Client: The target is the DNA-binding transcriptional regulator BolA: MTVEQTIESRLVEGFSPLFLQVENESHMHSVPPNSETHFKVTLVSDGFEGVRKVARHQKVYAALAAELEGPVHALALHTYTPEEWQQRQESAPDSPDCLGGSKRESQS

The starting nanobody is: QLQLVESGGGLVQAGGSMRLSCAASGTIISYAMGWHRQAPGKQRELVAKILATHIYYDDSVKGRFTISRDNTKNTVYLQMNSLKVEDTAVYYCAAGRDFYGNWDYWGQGTQVTVSS

Co-folded model of the target and the binder:
Amino acid sequence: MTVEQTIESRLVEGFSPLFLQVENESHMHSVPPNSETHFKVTLVSDGFEGVRKVARHQKVYAALAAELEGPVHALALHTYTPEEWQQRQESAPDSPDCLGGSKRESQS
Amino acid sequence: QLQLVESGGGLVQAGGSMRLSCAASGTIISYAMGWHRQAPGKQRELVAKILATHIYYDDSVKGRFTISRDNTKNTVYLQMNSLKVEDTAVYYCAAGRDFYGNWDYWGQGTQVTVSS
Repeated sequence: MTVEQTIESRLVEGFSPLFLQVENESHMHSVPPNSETHFKVTLVSDGFEGVRKVARHQKVYAALAAELEGPVHALALHTYTPEEWQQRQESAPDSPDCLGGSKRESQS
Repeated sequence: QLQLVESGGGLVQAGGSMRLSCAASGTIISYAMGWHRQAPGKQRELVAKILATHIYYDDSVKGRFTISRDNTKNTVYLQMNSLKVEDTAVYYCAAGRDFYGNWDYWGQGTQVTVSS
């Protein structure tokens, strides 16, 4: 399994998400090609209801402790409750993301 | 790029059972997986979907159909029991990144025909 796939598995197990996107952003840094060291995570979960942002990130770091002690150098987190996610979709006027993280956009 | 291949369709008598399978070309654990169907002359409709522990069934199939997945085999299933003639359709497997009905990948479909 890749590091990306391992992160996906851990987050599905830990948060039962309604949306999960794990993006390898290593290519945006001075690292070898095909590195798996920098990730952006967008995660929507009921498990974040009543949980402040710092505590949400602590829960994600705990779920990914092995990966953060190993190959993962940096982790950018975007965490939402389902209600926050829905509000983001409804109040994004001519906003960039029609799906709040879906990436089938650019070319048309 | 995720490729999806359905199998298990065919002819069955009303009241019978059938199990559909959808094999994916890659890891599906982070995908919402869904079964849709399209009867002749009708629009394609969602039958069931699953993401993590979240499961949905259309009211027309609740209690009769069960969606499940095996992430180690990258396969999703639809167990169809107590089949009715109105269940006759082409059944499609689909995958998307969220549980809100945004489907990015589709299979070619498998025909299910329920005879009276």

Consultant: All the structures and changes in binding discussed here come from computation, not measurement.

Client: What does Tyr100Phe + Asn102Gly in the nanobody's CDR3 do?

Consultant: It is expected to reduce affinity sharply. Tyr100 originally rests against the target's Leu18 and Trp85, while Asn102 has no stable partner. The mutant cannot be placed reliably on BolA, and the effects of losing a hydroxyl and adding a flexible glycine cannot be separated. The starting sequence remains the working design.

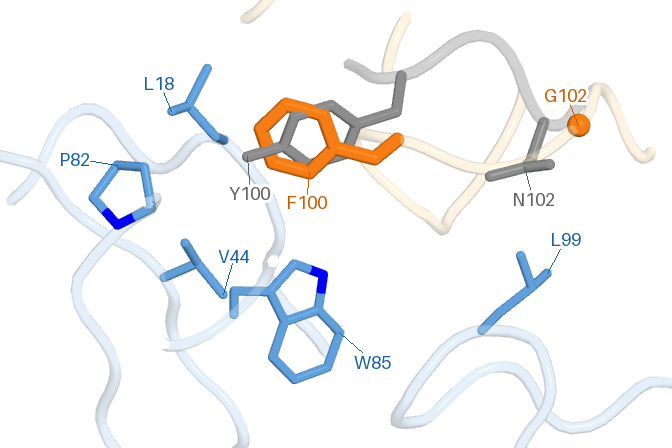
Tyr100Phe + Asn102Gly is overlaid on the earlier pose near target Leu18 and Trp85, with old side chains gray, new ones orange and target residues blue. Throughout, dashed lines are the polar contacts of just the one model drawn; a bond that most other predictions lack is treated as absent in the text.

Client: What about Ala52Met + Thr53His in CDR2?

Consultant: This mutant is predicted to bind far worse. Ala52 sits against target Ser16, which Thr53 hydrogen-bonds through both backbone and side chain. No dependable pose emerges afterward, perhaps because larger residues cannot fit so close to that target loop.

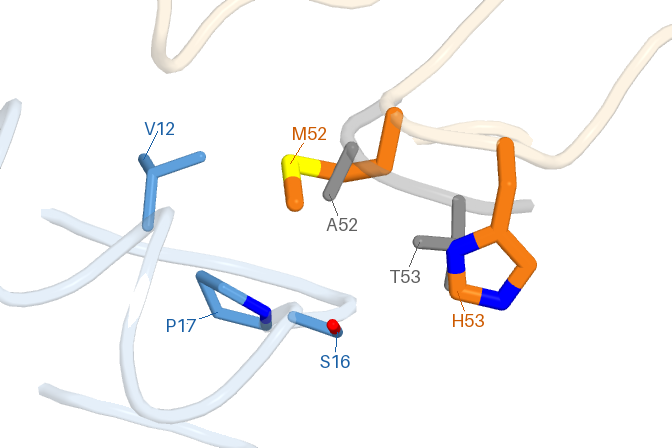
Ala52Met + Thr53His is shown beside target Val12, Ser16 and Pro17.

Client: And Arg97Tyr in CDR3?

Consultant: That substitution is expected to reduce affinity greatly. Arg97 lies against target Phe19, whereas the tyrosine mutant has no clear placement. A flexible, positively charged side chain may suit this spot better than a rigid ring.

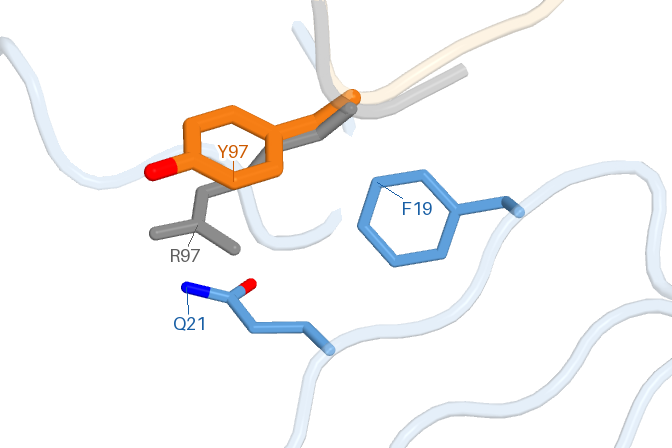
Arg97Tyr is overlaid on the earlier pose near target Phe19 and Gln21.

Client: How does Asp98Ser, next door, fare?

Consultant: It is predicted to bind better and becomes the working design. Asp98 leans on target Phe19, while serine only grazes target Leu18 and Phe19. These contacts do not explain the gain, though removing a charge beside hydrophobic residues may lower the cost of shedding water.

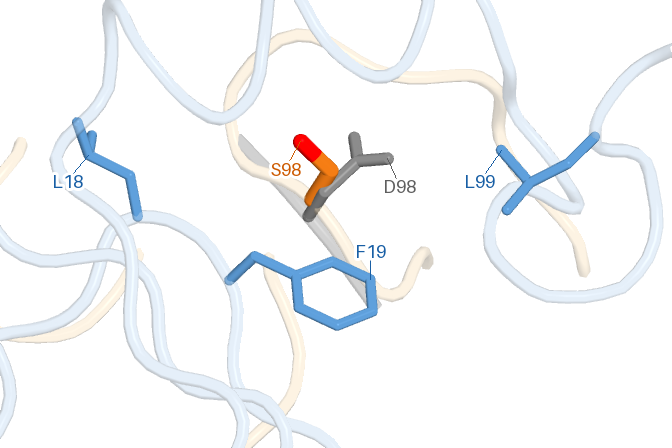
Asp98Ser is shown with target Leu18 and Phe19.

Client: With Ser98 in place, what comes of Ile29Thr + Phe99Arg?

Consultant: Predicted binding is far worse. Ile29 in CDR1 touches Ser9 and Val12 on a target helix. Phe99 in CDR3 covers target Leu18, and their backbones share a hydrogen bond. The mutant finds no convincing pose. Both substitutions make hydrophobic side chains polar, so either could be responsible.

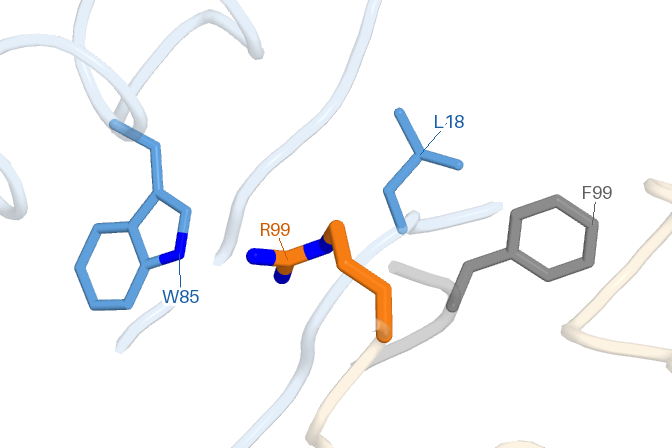
Phe99Arg is overlaid on the earlier pose near target Leu18 and Trp85.

Client: What happens with Thr53Asn + His54Ala + Arg97Lys?

Consultant: Together they are expected to reduce affinity steeply. In the working design, Thr53 and His54 hydrogen-bond to target Ser16, His54 also meets target Leu18, and Arg97 meets target Phe19. The mutant's placement is uncertain. Disrupted CDR2 hydrogen bonding is a plausible cause, since lysine preserves arginine's charge, but no substitution is isolated here.

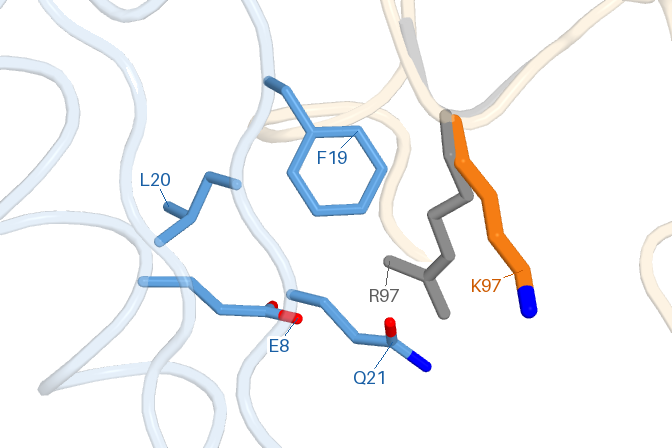
Arg97Lys is overlaid on the earlier pose near target Phe19, Leu20 and Gln21.

Client: And Ser30Tyr + Phe99Arg?

Consultant: This pair is predicted to bind much worse. Ser30 in CDR1 hydrogen-bonds to target Glu8 and touches target Leu20. Tyrosine may crowd that space, and arginine may be a poor cover for target Leu18, but there is no reliable mutant structure to show either.

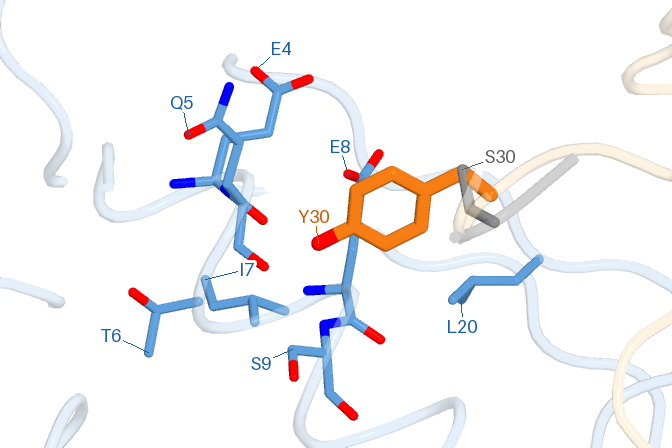
Ser30Tyr is overlaid on the earlier pose near target Gln5, Glu8 and Leu20.

Client: What is the effect of Leu51Tyr + Ala52Ser + Phe99Tyr?

Consultant: It is expected to reduce affinity severely. Leu51 in CDR2 contacts target Pro17 and Leu18, Ala52 contacts target Ser16, and Phe99 also lies on Leu18. The mutant has no settled pose. Each substitution adds a hydroxyl, which may be costly to bury without a partner.

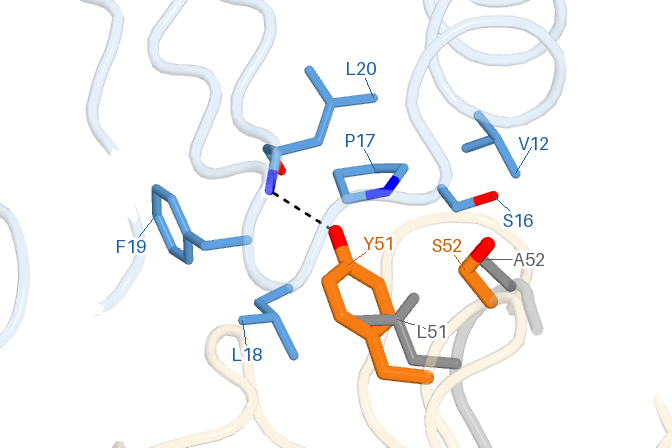
Leu51Tyr + Ala52Ser is shown with target Ser16, Pro17, Leu18 and Phe19.

Client: How about Ala52Leu + Thr53Asn + Ser98Tyr?

Consultant: It is predicted to bind worse, in a different pose. Positions 52 and 53 leave target Ser16: Leu52 has no lasting contact, and Asn53 just brushes target Asp46. Tyr98 reaches much further than serine, hydrogen-bonding to target Glu8 and lying along Pro17 through Leu20. That apparently fails to make up for the lost CDR2 grip.

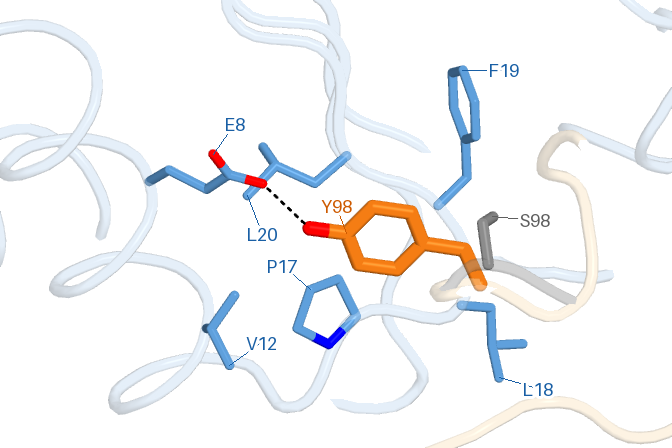
Ser98Tyr is shown near target Glu8 and Pro17 through Leu20, with the old binder overlaid on the new pose.

Client: Where does Ser30Arg + His54Trp + Phe99His lead?

Consultant: To far worse predicted binding. It replaces the side chains that hydrogen-bond to target Glu8 and Ser16, and puts a more polar ring where Phe99 meets target Leu18. Arginine could in principle pair with Glu8, but no trustworthy pose supports that or singles out a cause.

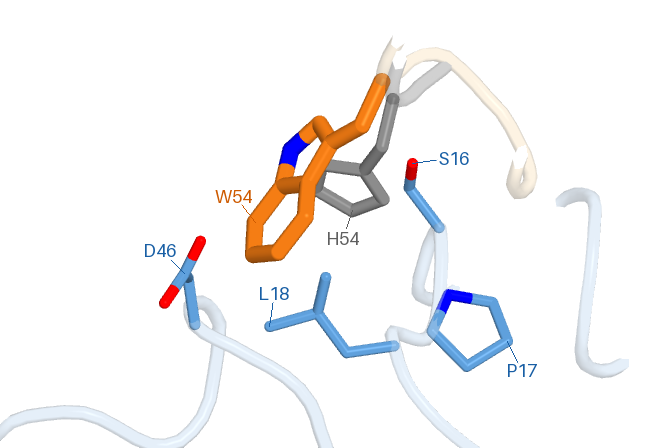
His54Trp is overlaid on the earlier pose near target Ser16, Leu18 and Asp46.

Client: What does Ala52Ser do alone?

Consultant: It is expected to reduce affinity. Serine touches target Ser16 as alanine does, but neighboring Thr53 loses its backbone hydrogen bond to that residue. Even an added hydroxyl seems enough to disturb the fit between these loops.

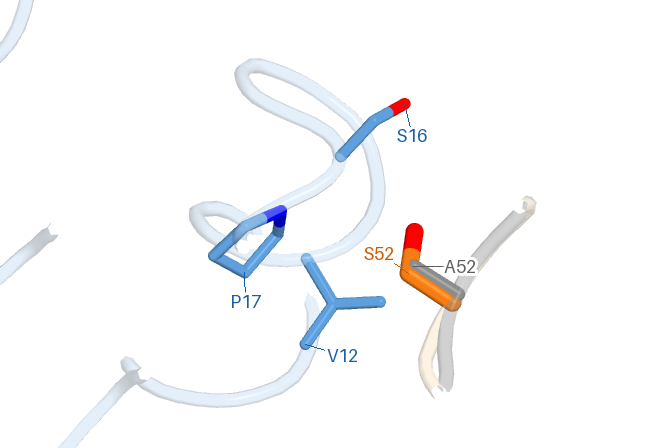
Ala52Ser is shown beside target Val12, Ser16 and Pro17.

Client: And His54Asn?

Consultant: This mutant is predicted to bind far worse. Asparagine keeps histidine's hydrogen bond to the target's Ser16 backbone and its contact with Leu18, and adds a hydrogen bond to the Pro17 backbone. The contacts therefore do not explain the loss. Histidine's ring may offer a fit that an amide cannot.

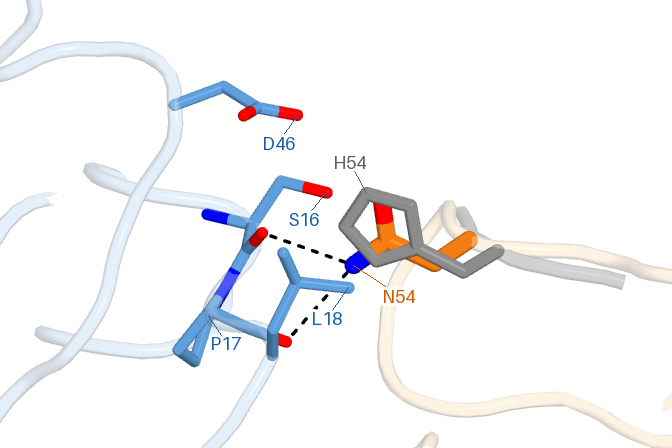
His54Asn is shown with target Ser16, Pro17 and Leu18.

Client: How does Ser30Ala + Arg97Lys + Tyr100Phe fare?

Consultant: It is expected to enhance affinity, and all three join Ser98 in the working design. Ala30 gives up the hydrogen bond to target Glu8 but still touches it. Lys97 retains the contact with target Phe19, and Phe100 the one with target Leu18. Shedding hydroxyls may make burial easier, though no single substitution can take the credit. Lys97 and Phe100 also appear in earlier losing mutants, so a combination's result need not apply to each member.

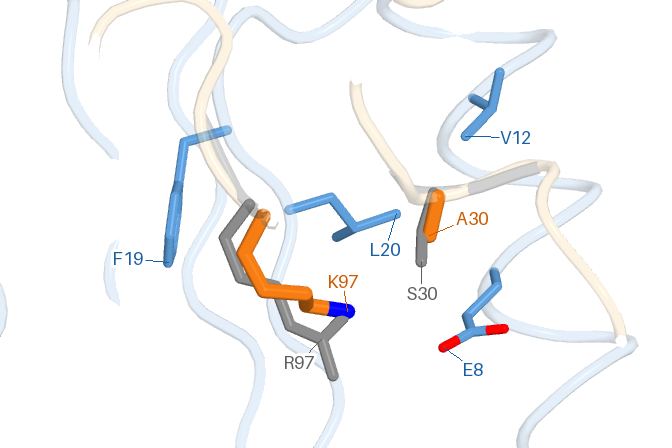
Ser30Ala + Arg97Lys is shown with target Glu8, Phe19 and Leu20.

Client: From there, what about Lys97Ile + Phe99Ser?

Consultant: The prediction is much worse binding. Lys97 and Phe99 cover the adjacent target strand residues Phe19 and Leu18, and the mutant cannot be positioned with confidence. Serine removes the aromatic surface, and branched isoleucine may lack lysine's reach.

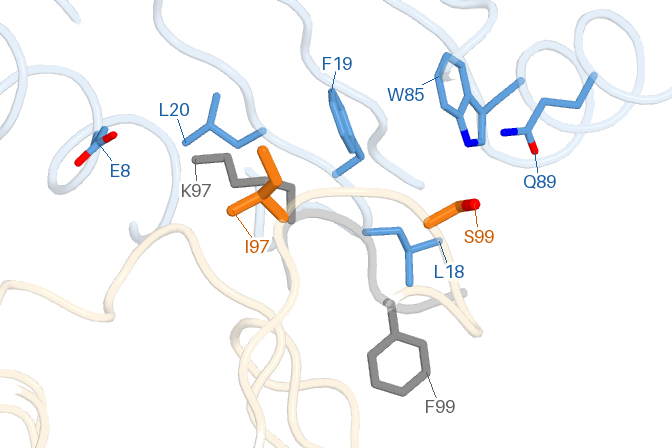
Lys97Ile + Phe99Ser is overlaid on the earlier pose near target Leu18, Phe19 and Trp85.

Client: And Ala52Asn?

Consultant: It is expected to reduce affinity drastically. Alanine fits against target Ser16, while asparagine leaves no credible pose. Every replacement tried here is larger than alanine and belongs to a losing mutant, which suggests little spare room.

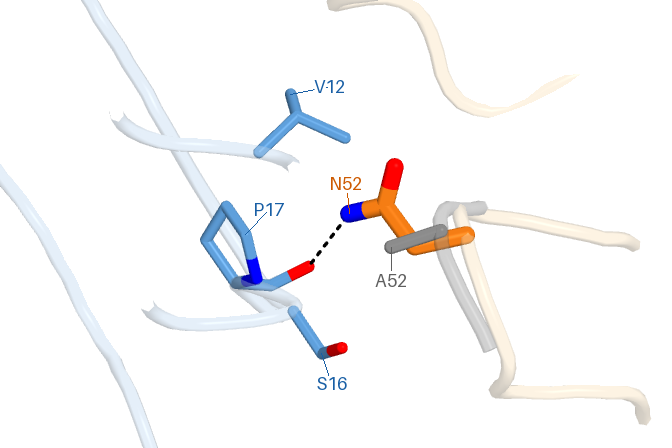
Ala52Asn is shown beside target Val12, Ser16 and Pro17.

Client: What does Leu51Phe + Tyr56Asp in CDR2 do?

Consultant: It is predicted to bind better, and both substitutions are kept. Phe51 retains leucine's contacts with target Pro17 and Leu18 and also reaches Phe19. Position 56 has no consistent target contact before or after. In CDR3, Lys97 gains a backbone-to-backbone hydrogen bond with target Leu20 and a contact with Gln21, while Phe100 now meets target Trp85. The ring at 51 may help seat the whole interface, but Asp56 could contribute indirectly.

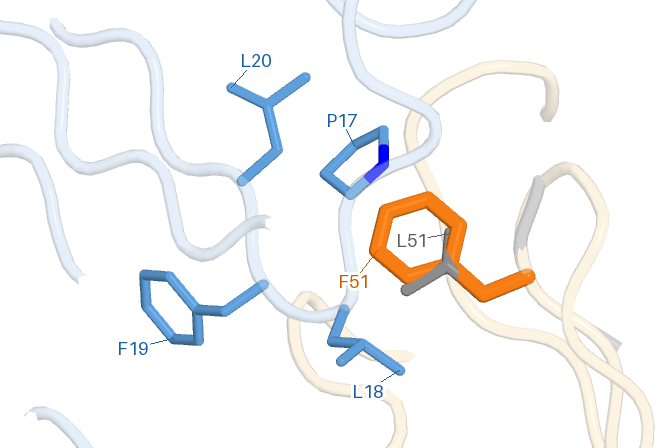
Leu51Phe is shown with target Pro17, Leu18, Phe19 and Leu20.

Client: Which design is best overall?

Consultant: The one carrying Ser30Ala + Leu51Phe + Tyr56Asp + Arg97Lys + Asp98Ser + Tyr100Phe. It is predicted to bind far better than the start, with a confidently modelled interface.

Its sequence is: QLQLVESGGGLVQAGGSMRLSCAASGTIIAYAMGWHRQAPGKQRELVAKIFATHIDYDDSVKGRFTISRDNTKNTVYLQMNSLKVEDTAVYYCAAGKSFFGNWDYWGQGTQVTVSS

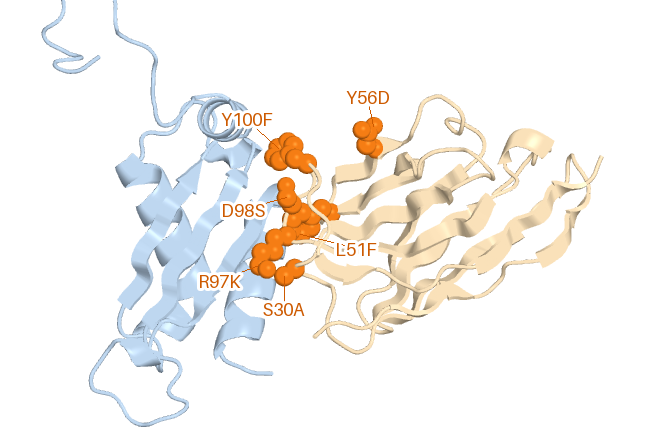
The final complex shows BolA in pale blue and the nanobody in pale orange, with side chains that differ from the start as orange spheres.

Client: So what does BolA want from a binder?

Consultant: The predictions favor hydrophobic cover for the target's Leu18 and Phe19, supplied by phenylalanines at binder positions 51, 99 and 100 and a long, flexible Lys97. Backbone hydrogen bonds from Lys97 and Phe99 hold the same strand, and serine is preferred to aspartate between them. At the target's Ser16 loop, they favor tiny Ala52 with hydrogen-bonding Thr53 and His54. Against the target helix, they favor nonpolar Ile29 and a small residue at 30.

They disfavor enlarging Ala52, replacing His54 or putting tyrosine at 97. Every mutant that makes Phe99 more polar also loses, although the evidence there, as at 29, 30, 51, 53 and 100, comes only from combined substitutions. An extra hydrogen bond or contact does not by itself ensure better predicted binding.